# Side-chain swaps in a minibinder against a Proteus zinc finger protein

The target is an ogr/Delta-like zinc finger family protein from Proteus.

Target sequence: MKLIKVLCPACSAKAKIHYIKMKGENNDPELYCACNDLECGMTFVLDVTFSHTLNPSKLTQSSPSIEQGENSHVI

Starting binder sequence: GYVYLNVDVELEISRDGHDIDMRILRMRFYGEETVEIDFSDRPEYPRPGSPAFNFLRRMGFSPEEVDDVINDILLMSFARAYRIIKRLEQ

Computed backbone of the complex, before any changes:
């Protein structure tokens, strides 16, 4: 069983998710959470952001164009 | 092993400019019986001994896993709703 654990940053008790806000033009996810420990009472926001690629998209691999692969420079 | 849940989720979705807010209203589980968690007034996860808690225990989740299951279902539901919203905007 592979379940995501949401832990309170103050006391390490588990936390529940109240809602999500998809923020801004990029709709960056923010999870609004509350600690399960009533004596702690912390509420907090978790950001979900891209980290890195493990396997590149097959959509970008369909063309052997020489990639502007250095196109990591995308401005 | 894998555990399979038959779940319906009702979300409240609102927009403010570019922002999209999604909040859980109800979560309904189907099995030998139907059980429901109503979040609409106050977000309260099922307590030990409640019908929804007991349902998840019968499905093989430990007491410590119940909140984690609820969080996972919520994340999956938010992701699916978001994809639907974005397809409709395209």
């Amino acid at each position: 069983m592979k379940l995501i654990k949401v832990l309170c940053p103050a006391c390490s008790a588990k936390a529940k998710i109240h809602y999500i806000k998809m923020k801004g033009e990029n709709n960056d996810p923010e999870l609004y959470c509350a600690c399960n420990d009533l004596e702690c009472g912390m509420t907090f926001v978790l950001d979900v952001t891209f980290s890195h690629t493990l396997n590149p998209s097959k959509l970008t691999q369909s063309s052997p164009s020489i990639e502007q692969g250095e196109n990591s420079h995308v401005i | 092993g894998y555990v399979y849940l038959n779940v319906d989720v009702e979300l409240e979705i609102s927009r403010d400019g570019h922002d999209i807010d999604m909040r859980i209203l109800r979560m309904r589980f189907y099995g030998e019986e139907t059980v429901e968690i109503d979040f609409s007034d106050r977000p309260e996860y099922p307590r030990p001994g409640s019908p929804a808690f007991n349902f998840l225990r019968r499905m093989g989740f430990s007491p410590e896993e119940v909140d984690d299951v609820i969080n996972d279902i919520l994340l999956m539901s938010f992701a699916r709703a978001y994809r639907i919203i974005k397809r409709l905007e395209q």

All structures and outcomes here are computed predictions, with nothing measured in the laboratory.

## 1. N71M

In the starting design, which is the first reference, N71 on binder helix 2 hydrogen-bonds to the backbone of target A15 and I17 and rests against I17. With methionine there, the modelled interaction gets weaker, and the swap is dropped. The variant has no reliably placed complex. Methionine lacks the amide group, so lost bonds to the target strand are the likely cause.

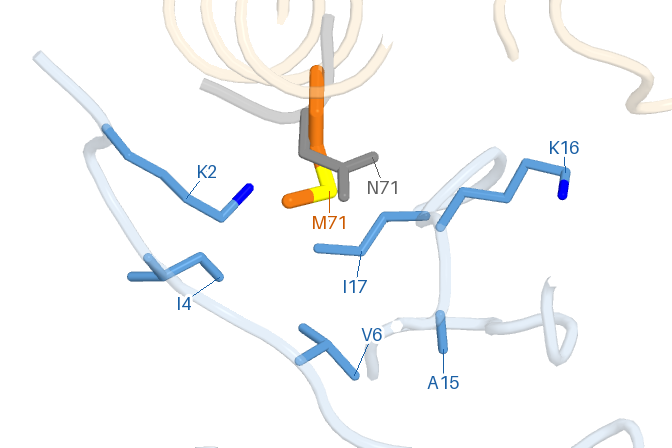
N71M near target A15, K16 and I17, with the old side chain in gray, the new one in orange and target residues in blue. Here and below, any dashes link polar atoms that lie close in one sampled model; a bond that most other predictions lack is treated as absent in the text.

## 2. Y82Q

Binder Y82, on helix 2, lies against target M22 and N27 and hydrogen-bonds to N27. Glutamine is predicted to diminish binding, so tyrosine stays. The new contacts are uncertain, but glutamine, although able to hydrogen-bond, probably cannot replace the broad surface of the ring.

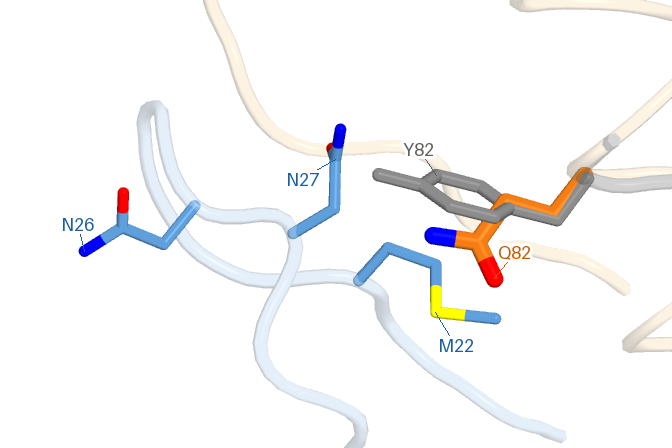
Y82Q beside target M22, N26 and N27.

## 3. L74V

L74 on binder helix 2 only grazes target I17. Valine leaves predicted binding about the same, and the reference stands. V74 packs against target I17 and binder L75 reaches target I4, while binder D68 and V69 lose contact with target L3. These gains and losses may cancel.

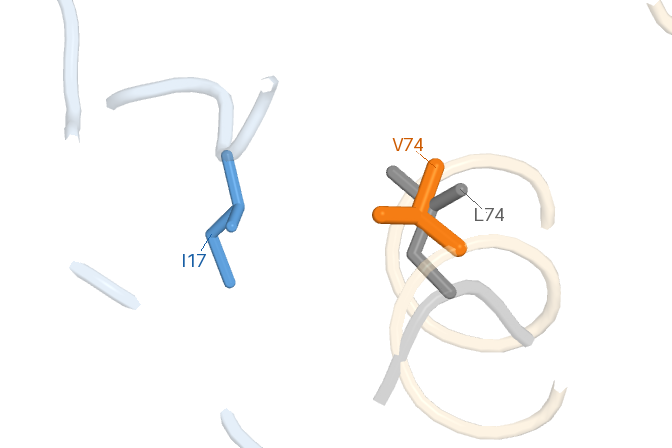
L74V next to target I17.

## 4. I20A

On binder strand 2, I20 pairs with target M22 through a backbone hydrogen bond and also packs against it. Shortening it to alanine weakens the modelled interaction, and I20 is retained. No dependable arrangement of the chains emerges. Alanine can make the same backbone bond, which suggests that the missing side-chain bulk matters.

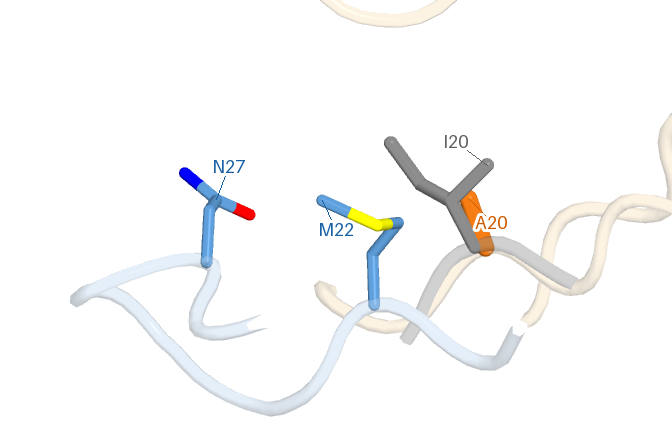
I20A with target M22 and N27.

## 5. D72S

Binder D72 sits on helix 2 against target L3. Serine is predicted to boost binding, and this variant becomes the reference. S72 hydrogen-bonds to the backbone of target I4, binder L75 gains packing with I4, and binder F78 meets target L31. A small neutral hydroxyl probably suits this nonpolar stretch better than a carboxylate, which is costly to shield from water.

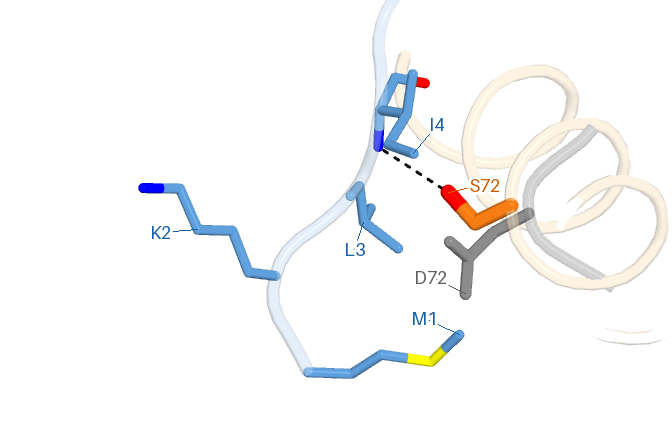
D72S alongside target M1, K2, L3 and I4.

## 6. D21E

In the reference, D21 on binder strand 2 touches target K21 and forms a salt bridge with it. The modelled interaction holds steady with glutamate, and the swap is not adopted. E21 lies against target Y19 instead, so the salt bridge seems either dispensable or offset by the new contact.

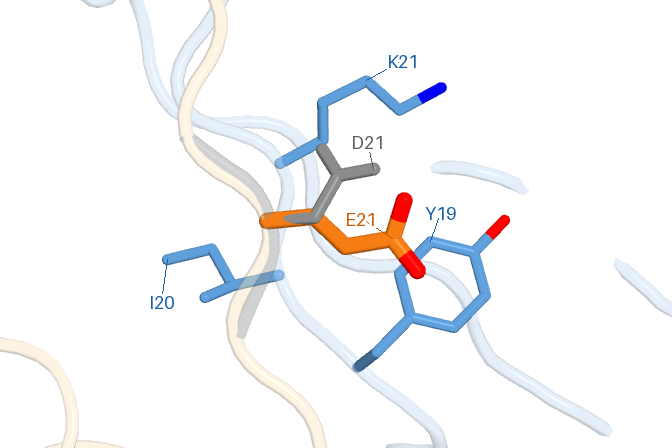
D21E near target Y19, I20 and K21.

## 7. I20D

This swap puts aspartate in place of binder I20, the strand residue that pairs with and packs against target M22. Predicted binding falls sharply, and the reference is unchanged. The binder cannot be placed with confidence. The loss is larger than with alanine, plausibly because aspartate both removes nonpolar surface and brings a charge beside the methionine.

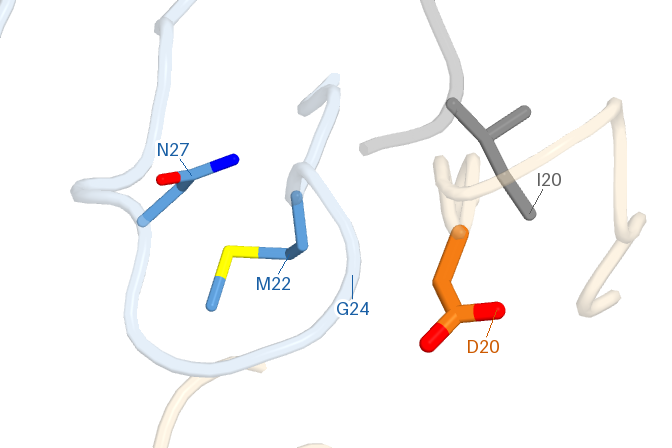
I20D with target M22, G24 and N27.

## 8. D19Y

D19 on binder strand 2 contacts target K23 and hydrogen-bonds to the backbone of target G24. Tyrosine makes the modelled interaction much weaker and is rejected. Y19 lies along target K21 and K23 without that bond. Binder H18 gains a backbone bond to target G24 but loses its packing there and its bond to target N27, and binder I20 stops packing against target M22. The bulky ring appears to disturb this end of the strand pairing.

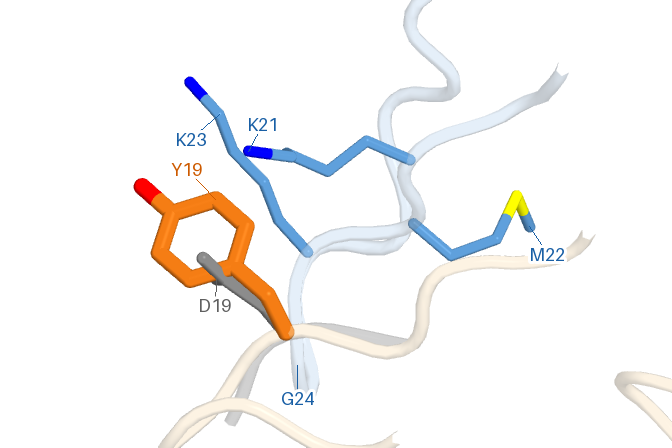
D19Y beside target K21, M22, K23 and G24.

## 9. H18G

Binder H18, in the loop before strand 2, rests on target G24 and E25, and its backbone hydrogen-bonds to target N27. A swap to glycine is predicted to diminish binding, so histidine remains. G18 only brushes target M22, G24 and N27. Elsewhere, binder D19 and M76 pick up target K21 and M1, respectively, while binder F78 loses target L31. Lost packing and a more flexible loop may both contribute.

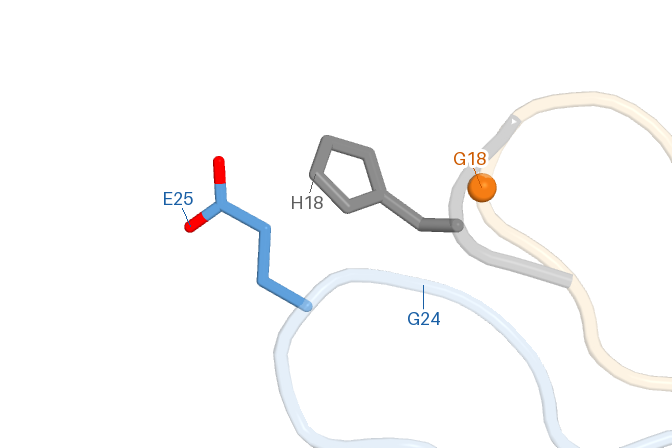
H18G next to target G24 and E25.

## 10. I24P

I24 on binder strand 2 makes only glancing contact with target H18. The modelled interaction gets stronger with proline, which joins D72S in the reference. P24 lightly touches target H18 and Y19, and binder F78 gains contact with target I17. These small changes do not clearly explain the result, though proline may hold the backbone in a favorable shape.

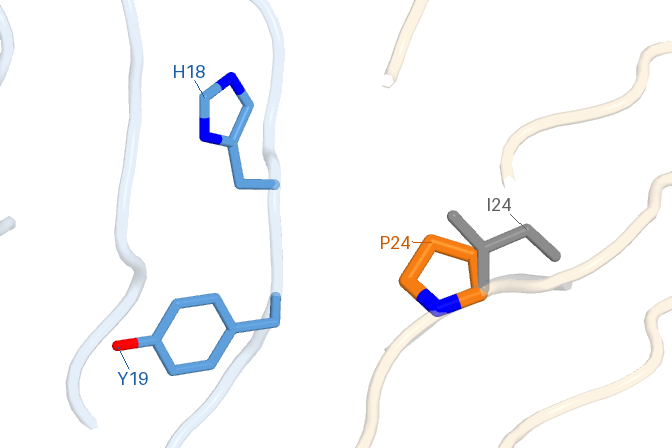
I24P near target H18 and Y19.

## 11. I20K

Lysine replaces binder I20, which still has its backbone bond and packing with target M22. The swap is predicted to diminish binding greatly and is discarded. How this variant would dock is unresolved. Since both charges do more harm than alanine, the site probably needs an uncharged, hydrophobic side chain.

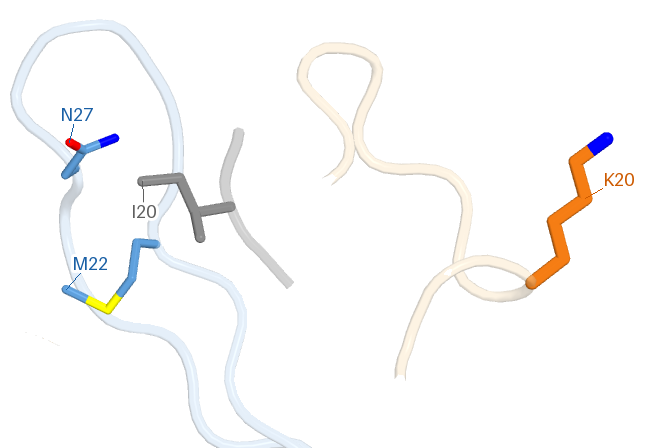
I20K, with the variant laid onto the earlier design's pose, near target M22 and N27.

## 12. P46S

P46 lies in a binder loop and has no consistent contact with the target. Serine strengthens the modelled interaction and is carried forward with D72S and I24P. S46 hydrogen-bonds to target K16, binder P24 settles against target H18 and Y19, and binder R42 replaces P43 against target H18. Binder Y45 loses its bond to the target I17 backbone, and binder N71 its contact with target V6. The benefit may come from the new hydroxyl, from a loop freed to rearrange, or from both.

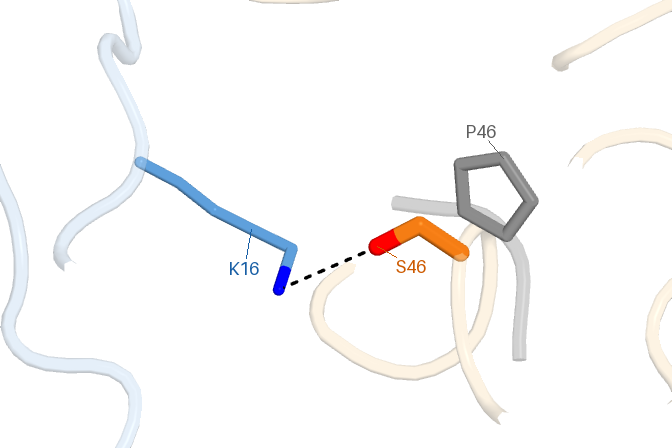
P46S beside target K16.

## 13. D19L

Binder D19 now forms a salt bridge with target K23, in addition to touching it and bonding to the target G24 backbone. With leucine, the modelled interaction gets far weaker, so aspartate is kept. L19 merely skims target M22, and binder H18 loses its hold on target G24, E25 and N27. New contacts from binder D21 to target Y19 and binder R42 to target K16 do not compensate. Together with D19Y, this suggests that aspartate's polar bonds anchor the neighboring loop.

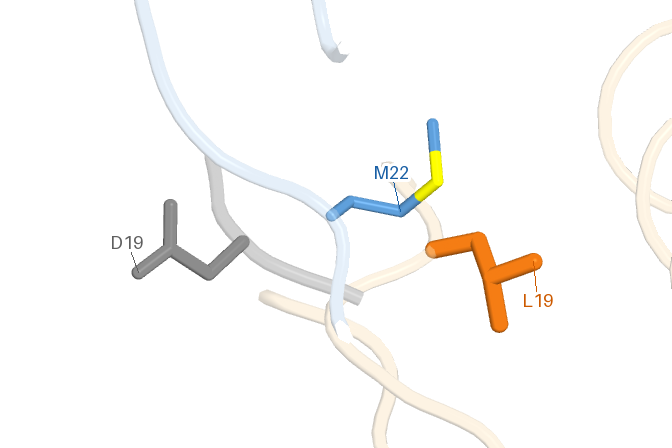
D19L, with the old binder laid onto the new pose, near target M22.

## 14. E65L

E65 on binder helix 2 leans on target L3. Leucine makes little difference to predicted binding and is not carried forward. L65 scarcely reaches L3, while binder S72 gains contact with that residue and binder F61 loses it. The added hydrophobic surface seems poorly placed to help.

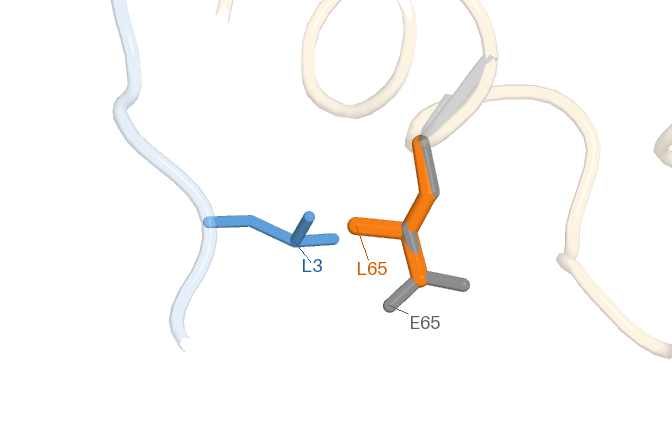
E65L next to target L3.

## 15. N71E

Glutamate takes the place of binder N71, which bonds to the backbone of target A15 and I17 and packs against I17. A large drop in predicted binding follows, and asparagine stays. The complex is too uncertain to assign contacts. An amide can both donate and accept hydrogen bonds, whereas neither methionine nor a charged glutamate side chain can donate. A charge facing backbone carbonyls may explain the heavier penalty here.

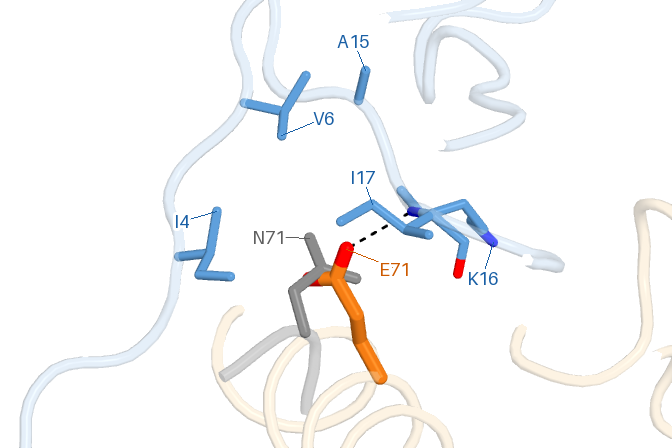
N71E among target I4, V6, A15, K16 and I17.

## 16. E64R

Binder E64, on helix 2, hydrogen-bonds to target K14 through its own backbone. Reversing the charge with arginine leaves the modelled interaction essentially level, and the reference keeps glutamate. R64 makes the same bond, although binder F61 loses contact with target L3. The tolerance probably arises because the bond does not involve this side chain.

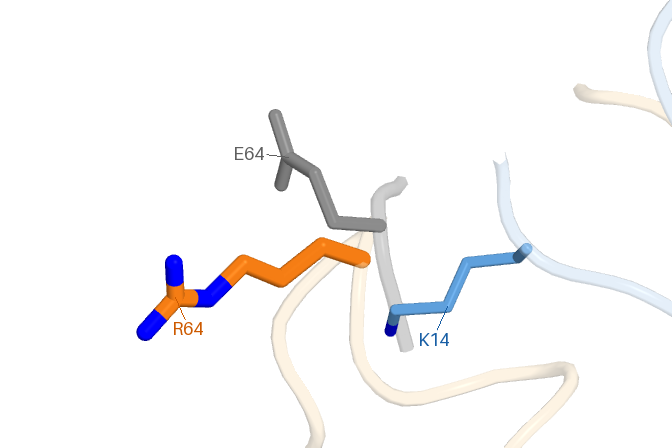
E64R beside target K14.

## 17. F78S

F78 on binder helix 2 packs against target I17, Y19, I20 and L31. Predicted binding is about the same with serine, and the swap is not taken up. Of those partners, S78 retains only I20. Binder D19 gains a salt bridge with target K21 and binder D21 a hydrogen bond to target Y19, while binder P24 loses its packing with Y19. These shifts may compensate, or the ring may contribute less than its contacts imply.

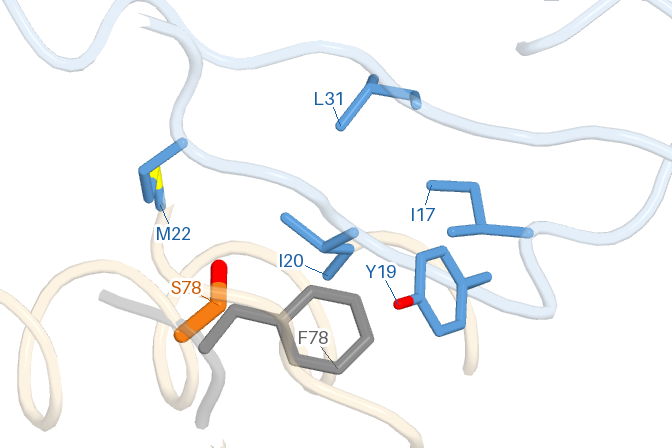
F78S with target I17, Y19, I20, M22 and L31.

## The final design and what the target favors

The best design combines D72S, I24P and P46S. Its modelled interaction is far stronger than that of the starting design, and its interface is predicted with confidence.

Final binder sequence: GYVYLNVDVELEISRDGHDIDMRPLRMRFYGEETVEIDFSDRPEYSRPGSPAFNFLRRMGFSPEEVDDVINSILLMSFARAYRIIKRLEQ

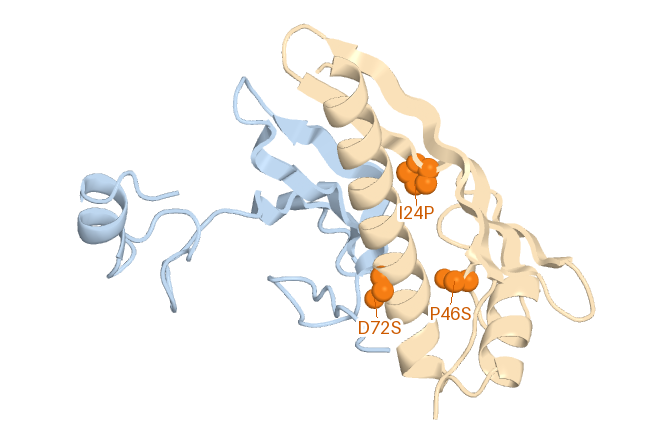
The whole final complex, with the target in pale blue, the binder in pale orange and the side chains that differ from the start as orange spheres.

The predictions favor a binder that pairs a strand with target I20 and M22 and lays a helix across target L3, I4, I17 and L31. In and beside the binder strand, they favor histidine at 18 to pack against the target loop, aspartate at 19 to engage target K23 and G24, and a hydrophobic side chain such as isoleucine at 20. Along the helix, they favor an amide at 71 and a small hydroxyl at 72, both bonding to the target backbone, and tyrosine at 82. Proline at binder position 24 and serine at 46 add further predicted strength.

Binder positions 21, 64, 65, 74 and 78 each tolerate the one swap tried, without a predicted gain. The changes most to avoid are a charge at 20, a bulky uncharged residue at 19 and a carboxylate at 71. Trimming the side chains at 18, 20 or 82, or placing methionine at 71, also lowers predicted binding.